The target is the copper chaperone PCu(A)C from Spiribacter: MPNRLVVTLLALLMATGMATAKAEITVEGVWSRATAPGLDRGAVYFELENTGRRGDQLIGVSTPRAPRAELHQTIEEGGNSRMVHTPEVRVPAEGEVVFEPGGRHVMLMGLTESLREGETFELTLELEHNGPVTLTVNVLPPTAMGADD

The starting design is a 70-residue minibinder: SLEEKKAAARFFIGVLEFLLKRLEKNPNDKLARFVVAELKEFVGESETAKATPEKVKELIKKFEEIVKKN

Backbone model:
């Protein structure tokens, strides 16, 4: 039968297509500031680019460095600012999302040891369609204002 | 512990003095204002007011009092 040939060709085509796909999600400028001794909070920043033709959604974040990590955004109103948990962050097709001071960040909570300048640690972003993306975070001086410091 | 609180306070004073210099040079330094706001969030300050040089000086003074405790 012809059904066996069609199934074999479809499986081969799907496997070949998957093997030639480029990564659609790239993340650069991944950093955090060193944190004060005894403080259990930290923030992570980065630039995420989606080169794919389909939008995606950041739906979670985790790290072995802290028991809790959340996606947050700073909201300014009337000269005041506050940080709010945003459980999901839209990632536009053929676009980018920037996590930067005064905007979005990953909040780390429950750090048992402060982040020390020169340290690196892993952070995993969970994307709805593209799946997990693991980043290496560079811990910069406490006065860092951006990825290049 | 008190010694841990003093160490954290000294750490924050150093960062806040750096940010204060930026804000005194340019009070409209948005990046410095945002970093001050982040620090206030991390230390549990409930004040949401704009980060002015005077507000940063007040925060530094609070941490200096912690460093002086016996």
């Amino acid at each position: 039968m012809p059904n066996r040939l069609v199934v074999t060709l479809l499986a081969l085509l799907m496997a070949t297509g998957m093997a030639t796909a480029k990564a659609e999600i790239t993340v650069e400028g991944v950093w955090s500031r060193a944190t004060a001794p005894g403080l259990d909070r930290g923030a992570v920043y980065f630039e995420l680019e989606n080169t794919g033709r389909r939008g995606d959604q950041l739906i979670g974040v985790s790290t072995p460095r802290a028991p809790r990590a959340e996606l947050h955004q700073t909201i300014e109103e009337g000269g005041n600012s506050r940080m709010v948990h945003t459980p999901e962050v839209r990632v536009p097709a053929e676009g980018e999302v920037v996590f930067e001071p005064g905007g979005r960040h990953v909040m780390l909570m429950g750090l048992t040891e402060s982040l020390r300048e020169g340290e690196t640690f892993e952070l995993t972003l969970e994307l709805e369609h593209n799946g997990p993306v693991t980043l290496t975070v560079n811990v910069l001086p406490p006065t860092a204002m951006g990825a290049d410091d | 512990s008190l010694e841990e609180k003093k160490a954290a306070a000294r750490f924050f004073i150093g960062v806040l003095e750096f940010l204060l210099k930026r804000l005194e040079k340019n009070p409209n330094d948005k990046l410095a204002r945002f970093v001050v706001a982040e620090l206030k969030e991390f230390v549990g300050e409930s004040e949401t007011a704009k980060a002015t040089p005077e507000k940063v000086k007040e925060l530094i003074k609070k941490f200096e009092e912690i460093v002086k405790k016996n």

The site spans several target strands and their neighbouring loops. Binder helix 1 lies against the target loops at Thr35–Leu39 and Pro142–Met145, while helix 2 crosses a strand surface bearing target Arg33, Tyr45, Met83 and Met107. The loop after helix 2 reaches target Ser81. All structures and binding effects described here are computed, not measured.

The first design carries E38L. In helix 2, binder Glu38 forms a salt bridge with target Arg33, hydrogen-bonds to Tyr45 and touches Met83. The replacement is predicted to strongly disfavor binding. No reliable pose emerges, probably because leucine cannot satisfy the polar groups of the arginine and tyrosine. The starting design remains the current lead.

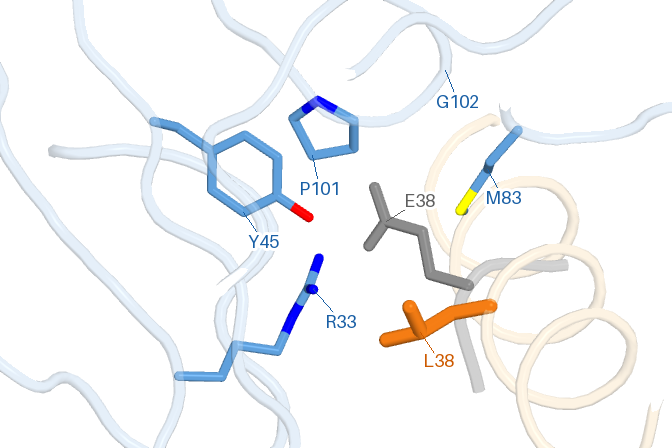
E38L laid onto the earlier pose near target Arg33, Tyr45 and Met83, with the old side chain gray, the new one orange and target residues blue. These views use one predicted model apiece and draw its polar contacts as dashes; the text follows the consensus of the predictions, so the two can differ.

Next, V35N replaces a helix 2 valine that rests against target Arg33 and Met145. The computed verdict is a greatly improved binder, which becomes the current lead. Asn35 touches the same residues, so the contacts alone do not explain the gain, although an amide may suit the charged arginine better than a nonpolar branch does.

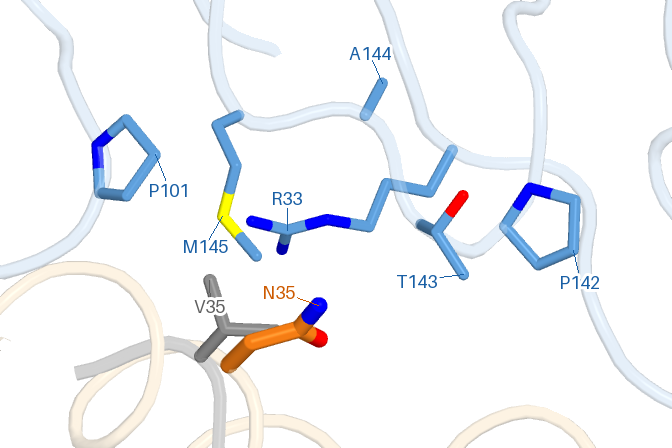
V35N beside target Arg33, Pro101 and the Pro142–Met145 loop.

E47I alters a binder loop glutamate that only grazes target Ser81. This variant is predicted to bind much less strongly and is set aside. Ile47 brushes target Asn80 and Ser81. Elsewhere, binder Asn35 and Glu38 rearrange their contacts, gaining hydrogen bonds, while Phe42 loses target Arg41 and Gly42. The cost may therefore be indirect, but its cause is unclear.

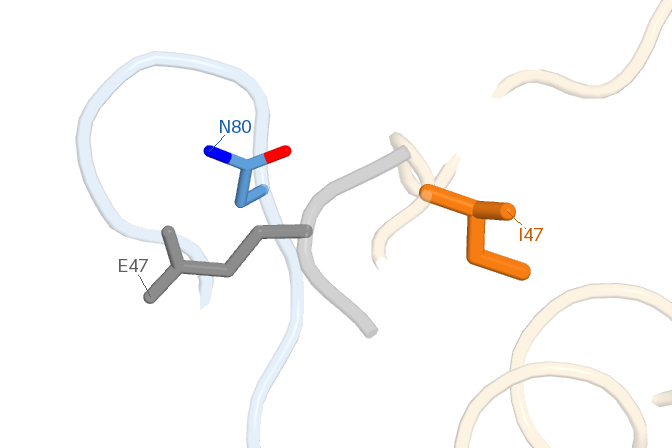
E47I near target Asn80, with the earlier binder laid onto the new pose.

L31Q, N35Q and E38Q place glutamines along helix 2. Beforehand, Leu31 touches target Met145, Asn35 touches Arg33 and Met145, and Glu38 engages Arg33, Tyr45 and Met83. Engineered into the current lead, the replacements roughly preserve predicted binding and are not carried forward. Gln31 and Gln35 hydrogen-bond to the target backbone at Met145 and Pro142, respectively, and Gln38 to Arg33 and Tyr45. Hydrogen bonding may thus matter more than charge at position 38, though the other replacements could mask a loss.

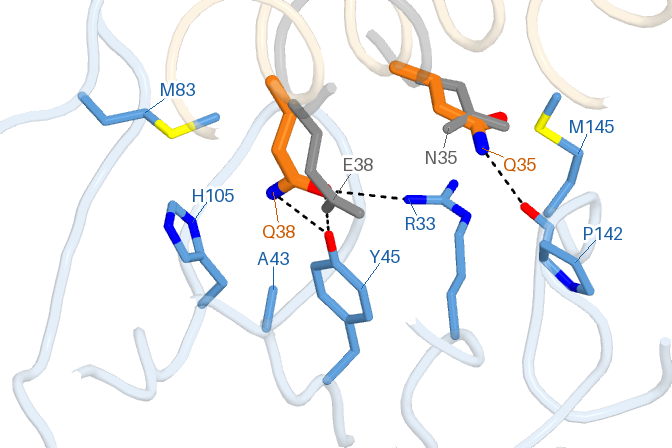
E38Q and N35Q among target Arg33, Tyr45, Met83, Pro142 and Met145.

Another design combines A8G, F12L and L31P. In helix 1, Ala8 lightly touches target Ala36 and Pro37, and Phe12 lies against Ala36 and Leu39; in helix 2, Leu31 meets target Met145. Compared with the current lead, this binder shows a gain in predicted affinity and takes its place, retaining V35N. Gly8 and Pro31 keep their predecessors' partners, while Leu12 keeps only Ala36. Binder Glu4 gains target Pro37, Phe11 gains Ala34, and Asn35 hydrogen-bonds to Arg33. Smaller side chains may let helix 1 settle closer, but no single replacement can be credited.

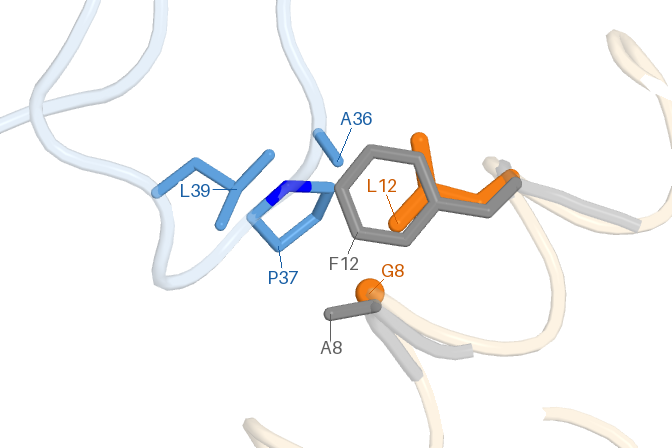
F12L and A8G beside target Ala36, Pro37 and Leu39.

G8F is evaluated next, at the binder glycine that skims target Ala36 and Pro37. The result is modelled as a looser binder than the current lead. Phe8 contacts target Ala36 and Leu39, but binder Glu4 loses Pro37 and Gly38, and Ala7 loses Pro37. The ring plausibly props the start of the helix away from the target loop.

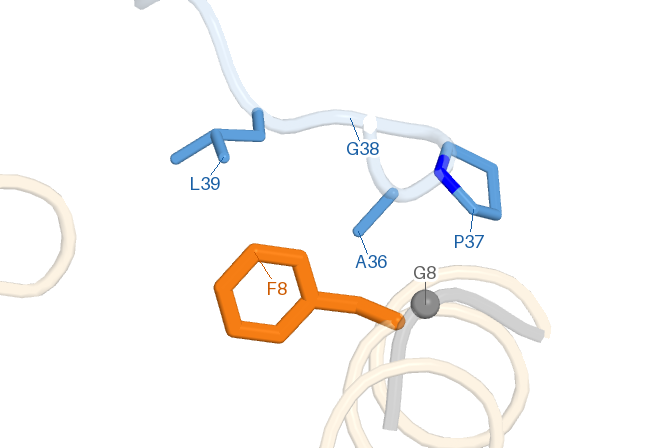
G8F beside the target loop from Ala36 to Leu39.

E4V changes a glutamate early in helix 1 that lies against target Pro37 and Gly38. It has an essentially neutral influence on predicted binding, and the lead stands. Val4 hardly reaches either residue, suggesting that this side-chain contact contributes little.

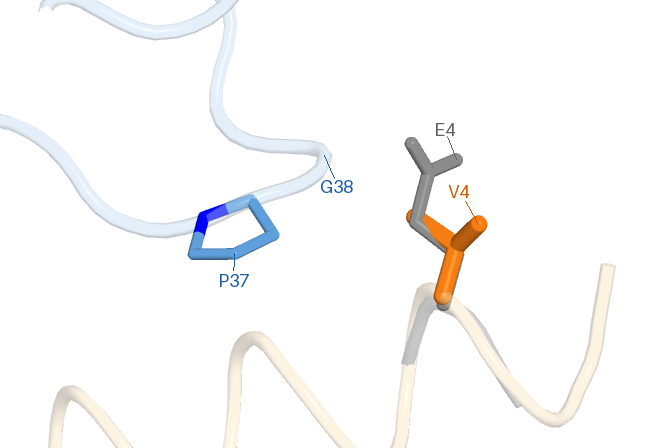
E4V near target Pro37 and Gly38.

T48V removes the hydroxyl from a binder loop threonine in marginal contact with target Asn80. The predicted verdict is an equivalent binder, which is not adopted. Val48 is just as peripheral, so the hydroxyl appears dispensable.

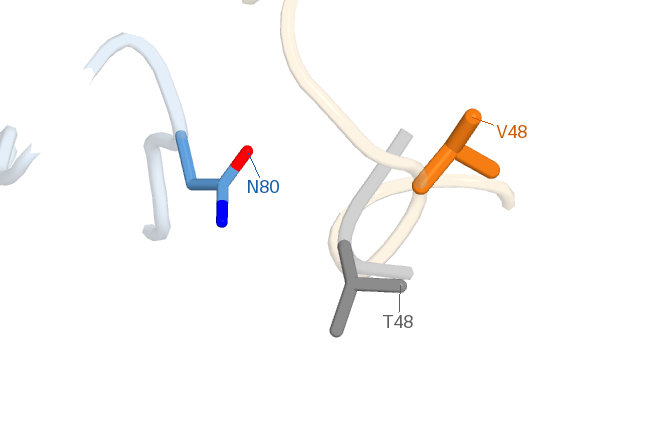
T48V near target Asn80.

G8I, R33L and A51L are introduced together. Gly8 skims target Ala36 and Pro37, the binder's own Arg33 in helix 2 grazes target Glu76, and loop residue Ala51 has no stable partner. The variant is predicted to bind less strongly than the current lead. Neither leucine holds a target contact. Ile8 meets target Ala36, Gly38 and Leu39, while binder Glu4 and Ala7 disengage. The resemblance to G8F suggests crowding at position 8, although this design does not isolate it.

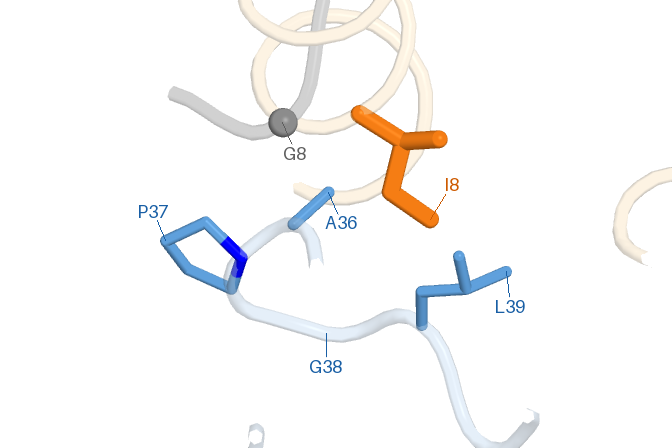
G8I beside target Ala36, Pro37, Gly38 and Leu39.

N28G, K40Y and T48K affect a loop asparagine and a helix 2 lysine, both without lasting target contacts, and the threonine near target Asn80. Built into the current lead, they leave modelled binding about the same and are not retained. Gly28 and Tyr40 stay unengaged, and Lys48 only brushes Asn80. Binder Lys50 now contacts that asparagine, apparently to little effect.

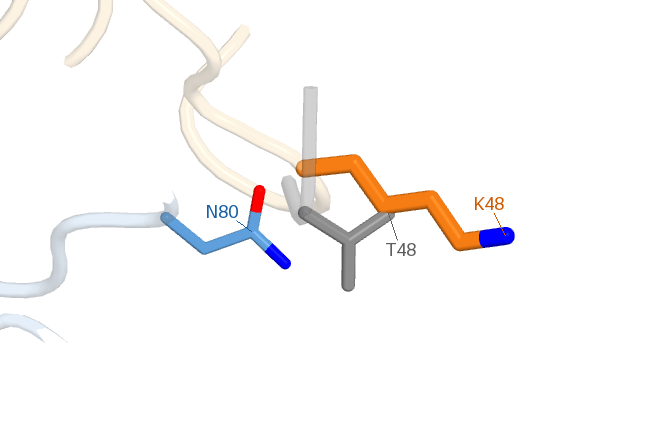
T48K beside target Asn80.

F18R, R22L and N35D span both helices. Binder Phe18 rests on target Thr143, Arg22 rests on Met145, and Asn35 hydrogen-bonds to Arg33. Relative to the current lead, this binder shows a large loss of computed affinity. The pose shifts: Asp35 now hydrogen-bonds to target Tyr45 and the Gly102 backbone, and to Arg33 through its own backbone. Arg18 keeps Thr143, but Leu22 loses Met145, and binder Phe11 and Phe34 lose target Ala34 and Pro101, respectively. The new polar contacts seem not to repay the disturbed packing, though the three effects cannot be separated.

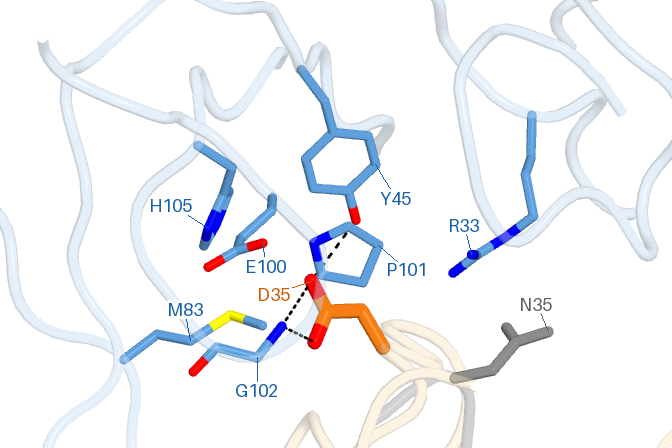
N35D among target Arg33, Tyr45, Met83, Pro101 and Gly102.

E41H is evaluated at a helix 2 glutamate that leans on target Met83. The resulting design is expected to bind about as tightly as the current lead, which is kept. His41 retains Met83 and adds target Arg82, and the binder loop gains contacts with target Asn80, Ser81 and Arg82. These additions at the rim may be too exposed to contribute much.

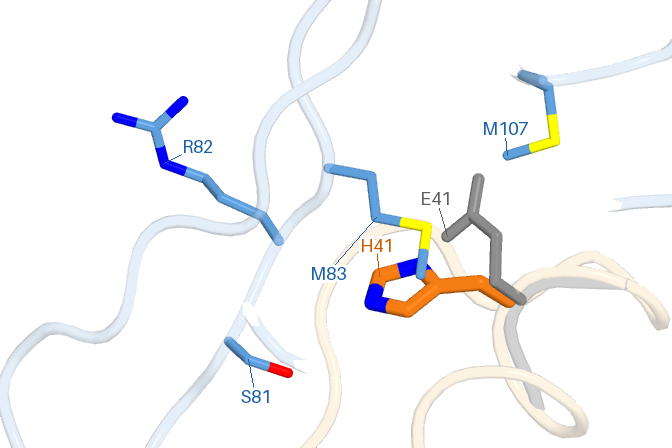
E41H near target Ser81, Arg82, Met83 and Met107.

E47I returns, now in a lead whose Glu47 makes no persistent target contact. Here its predicted influence on binding is neutral, and it is not kept. Ile47 is also unengaged, while binder Glu41 gains a salt bridge to target Arg41, and Thr48 a backbone hydrogen bond to Ser81. The earlier penalty therefore seems to depend on the surrounding sequence.

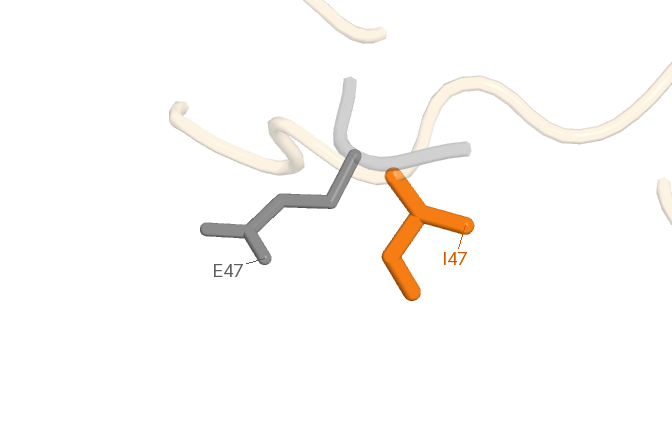
E47I in the binder loop, with no target residue close enough to be drawn.

L12W, F18Y and A37G replace helix 1 residues that contact target Ala36 and Thr143, respectively, and a helix 2 alanine that grazes Ser81. The computed verdict is a severely impaired binder. Trp12 adds target Leu39, and Tyr18 and Gly37 keep the earlier contacts, but binder Phe11 loses target Ala34 and Phe42 loses Arg41. Tryptophan may crowd the target loop, and glycine may destabilize helix 2; neither explanation is tested alone.

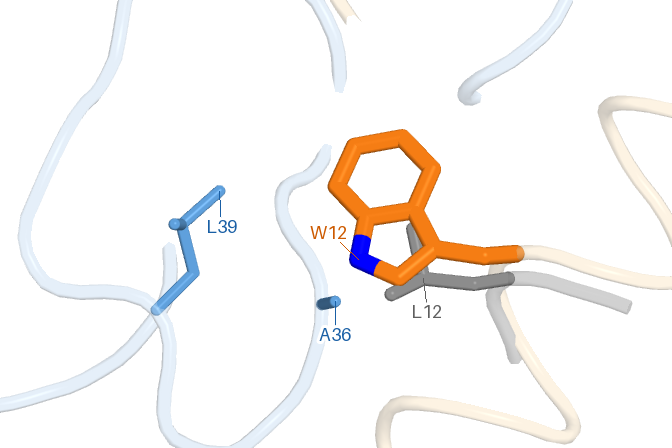
L12W beside target Ala36 and Leu39.

T48G removes the binder loop side chain that skirts target Asn80. This variant is expected to bind about as strongly as the current lead and does not displace it. Gly48 remains in faint contact with Asn80, consistent with a position that asks little of its side chain.

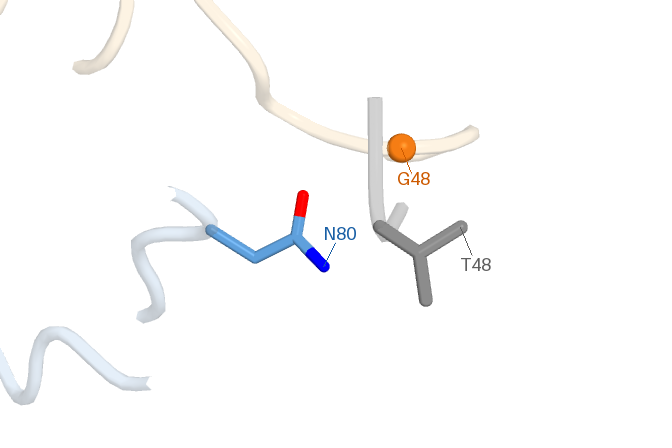
T48G near target Asn80.

L19F enlarges a helix 1 leucine that just reaches target Met145. Introduced into the current lead, it is predicted to loosen binding. Phe19 lies against target Thr143 and Met145, and binder Phe42 gains Met83, but Asn35 loses its close packing with target Arg33. The ring may disturb the fit around that arginine.

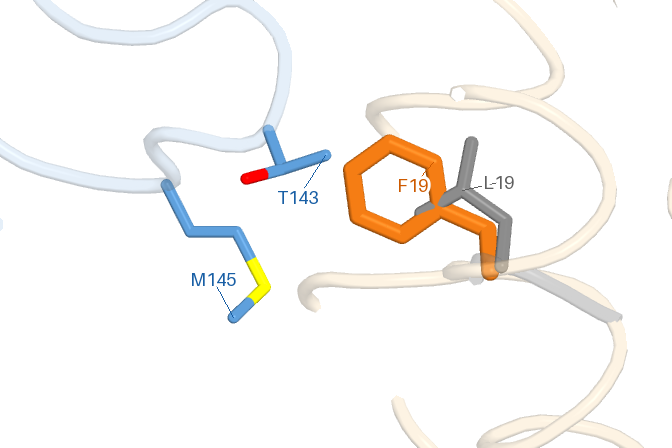
L19F beside target Thr143 and Met145.

The best design overall carries A8G, F12L, L31P and V35N, has a confidently modelled interface, and is predicted to bind far better than the start: SLEEKKAGARFLIGVLEFLLKRLEKNPNDKPARFNVAELKEFVGESETAKATPEKVKELIKKFEEIVKKN

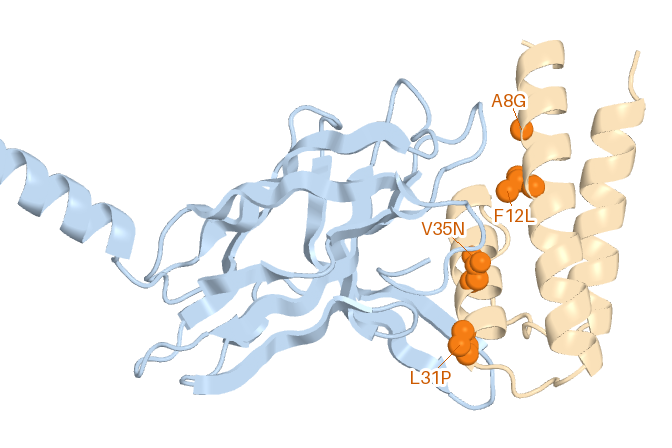
The final complex, with the target pale blue, the binder pale orange and the side chains that differ from the start as orange spheres.

For this target, the predictions favor a polar centre flanked by hydrophobic contacts. Target Arg33 and Tyr45 are best served by binder Asn35 and Glu38. Glutamines at both positions are tolerated alongside L31Q, whereas valine at 35 or leucine at 38 is strongly disfavored. Around this centre, binder Phe11 covers target Ala34–Pro37 and Pro142, Phe34 meets Glu76, Pro101 and Gly102, and Phe42 meets Leu39, Arg41–Ala43 and Met107. These aromatic residues are never replaced, so their importance is inferred from contacts. Binder Val15, Phe18, Arg22 and Pro31 line the target's Pro142–Met145 loop.

The predictions also favor modest side chains on helix 1, with glycine at 8 and leucine at 12 (introduced together with Pro31) and leucine at 19. They argue against bulk at 8 or 19, even where it adds contacts, and against the combinations containing Trp12 or Asp35. Binder positions 4, 41 and 48 accept the replacements tried without predicted benefit, while the response at 47 depends on the rest of the design.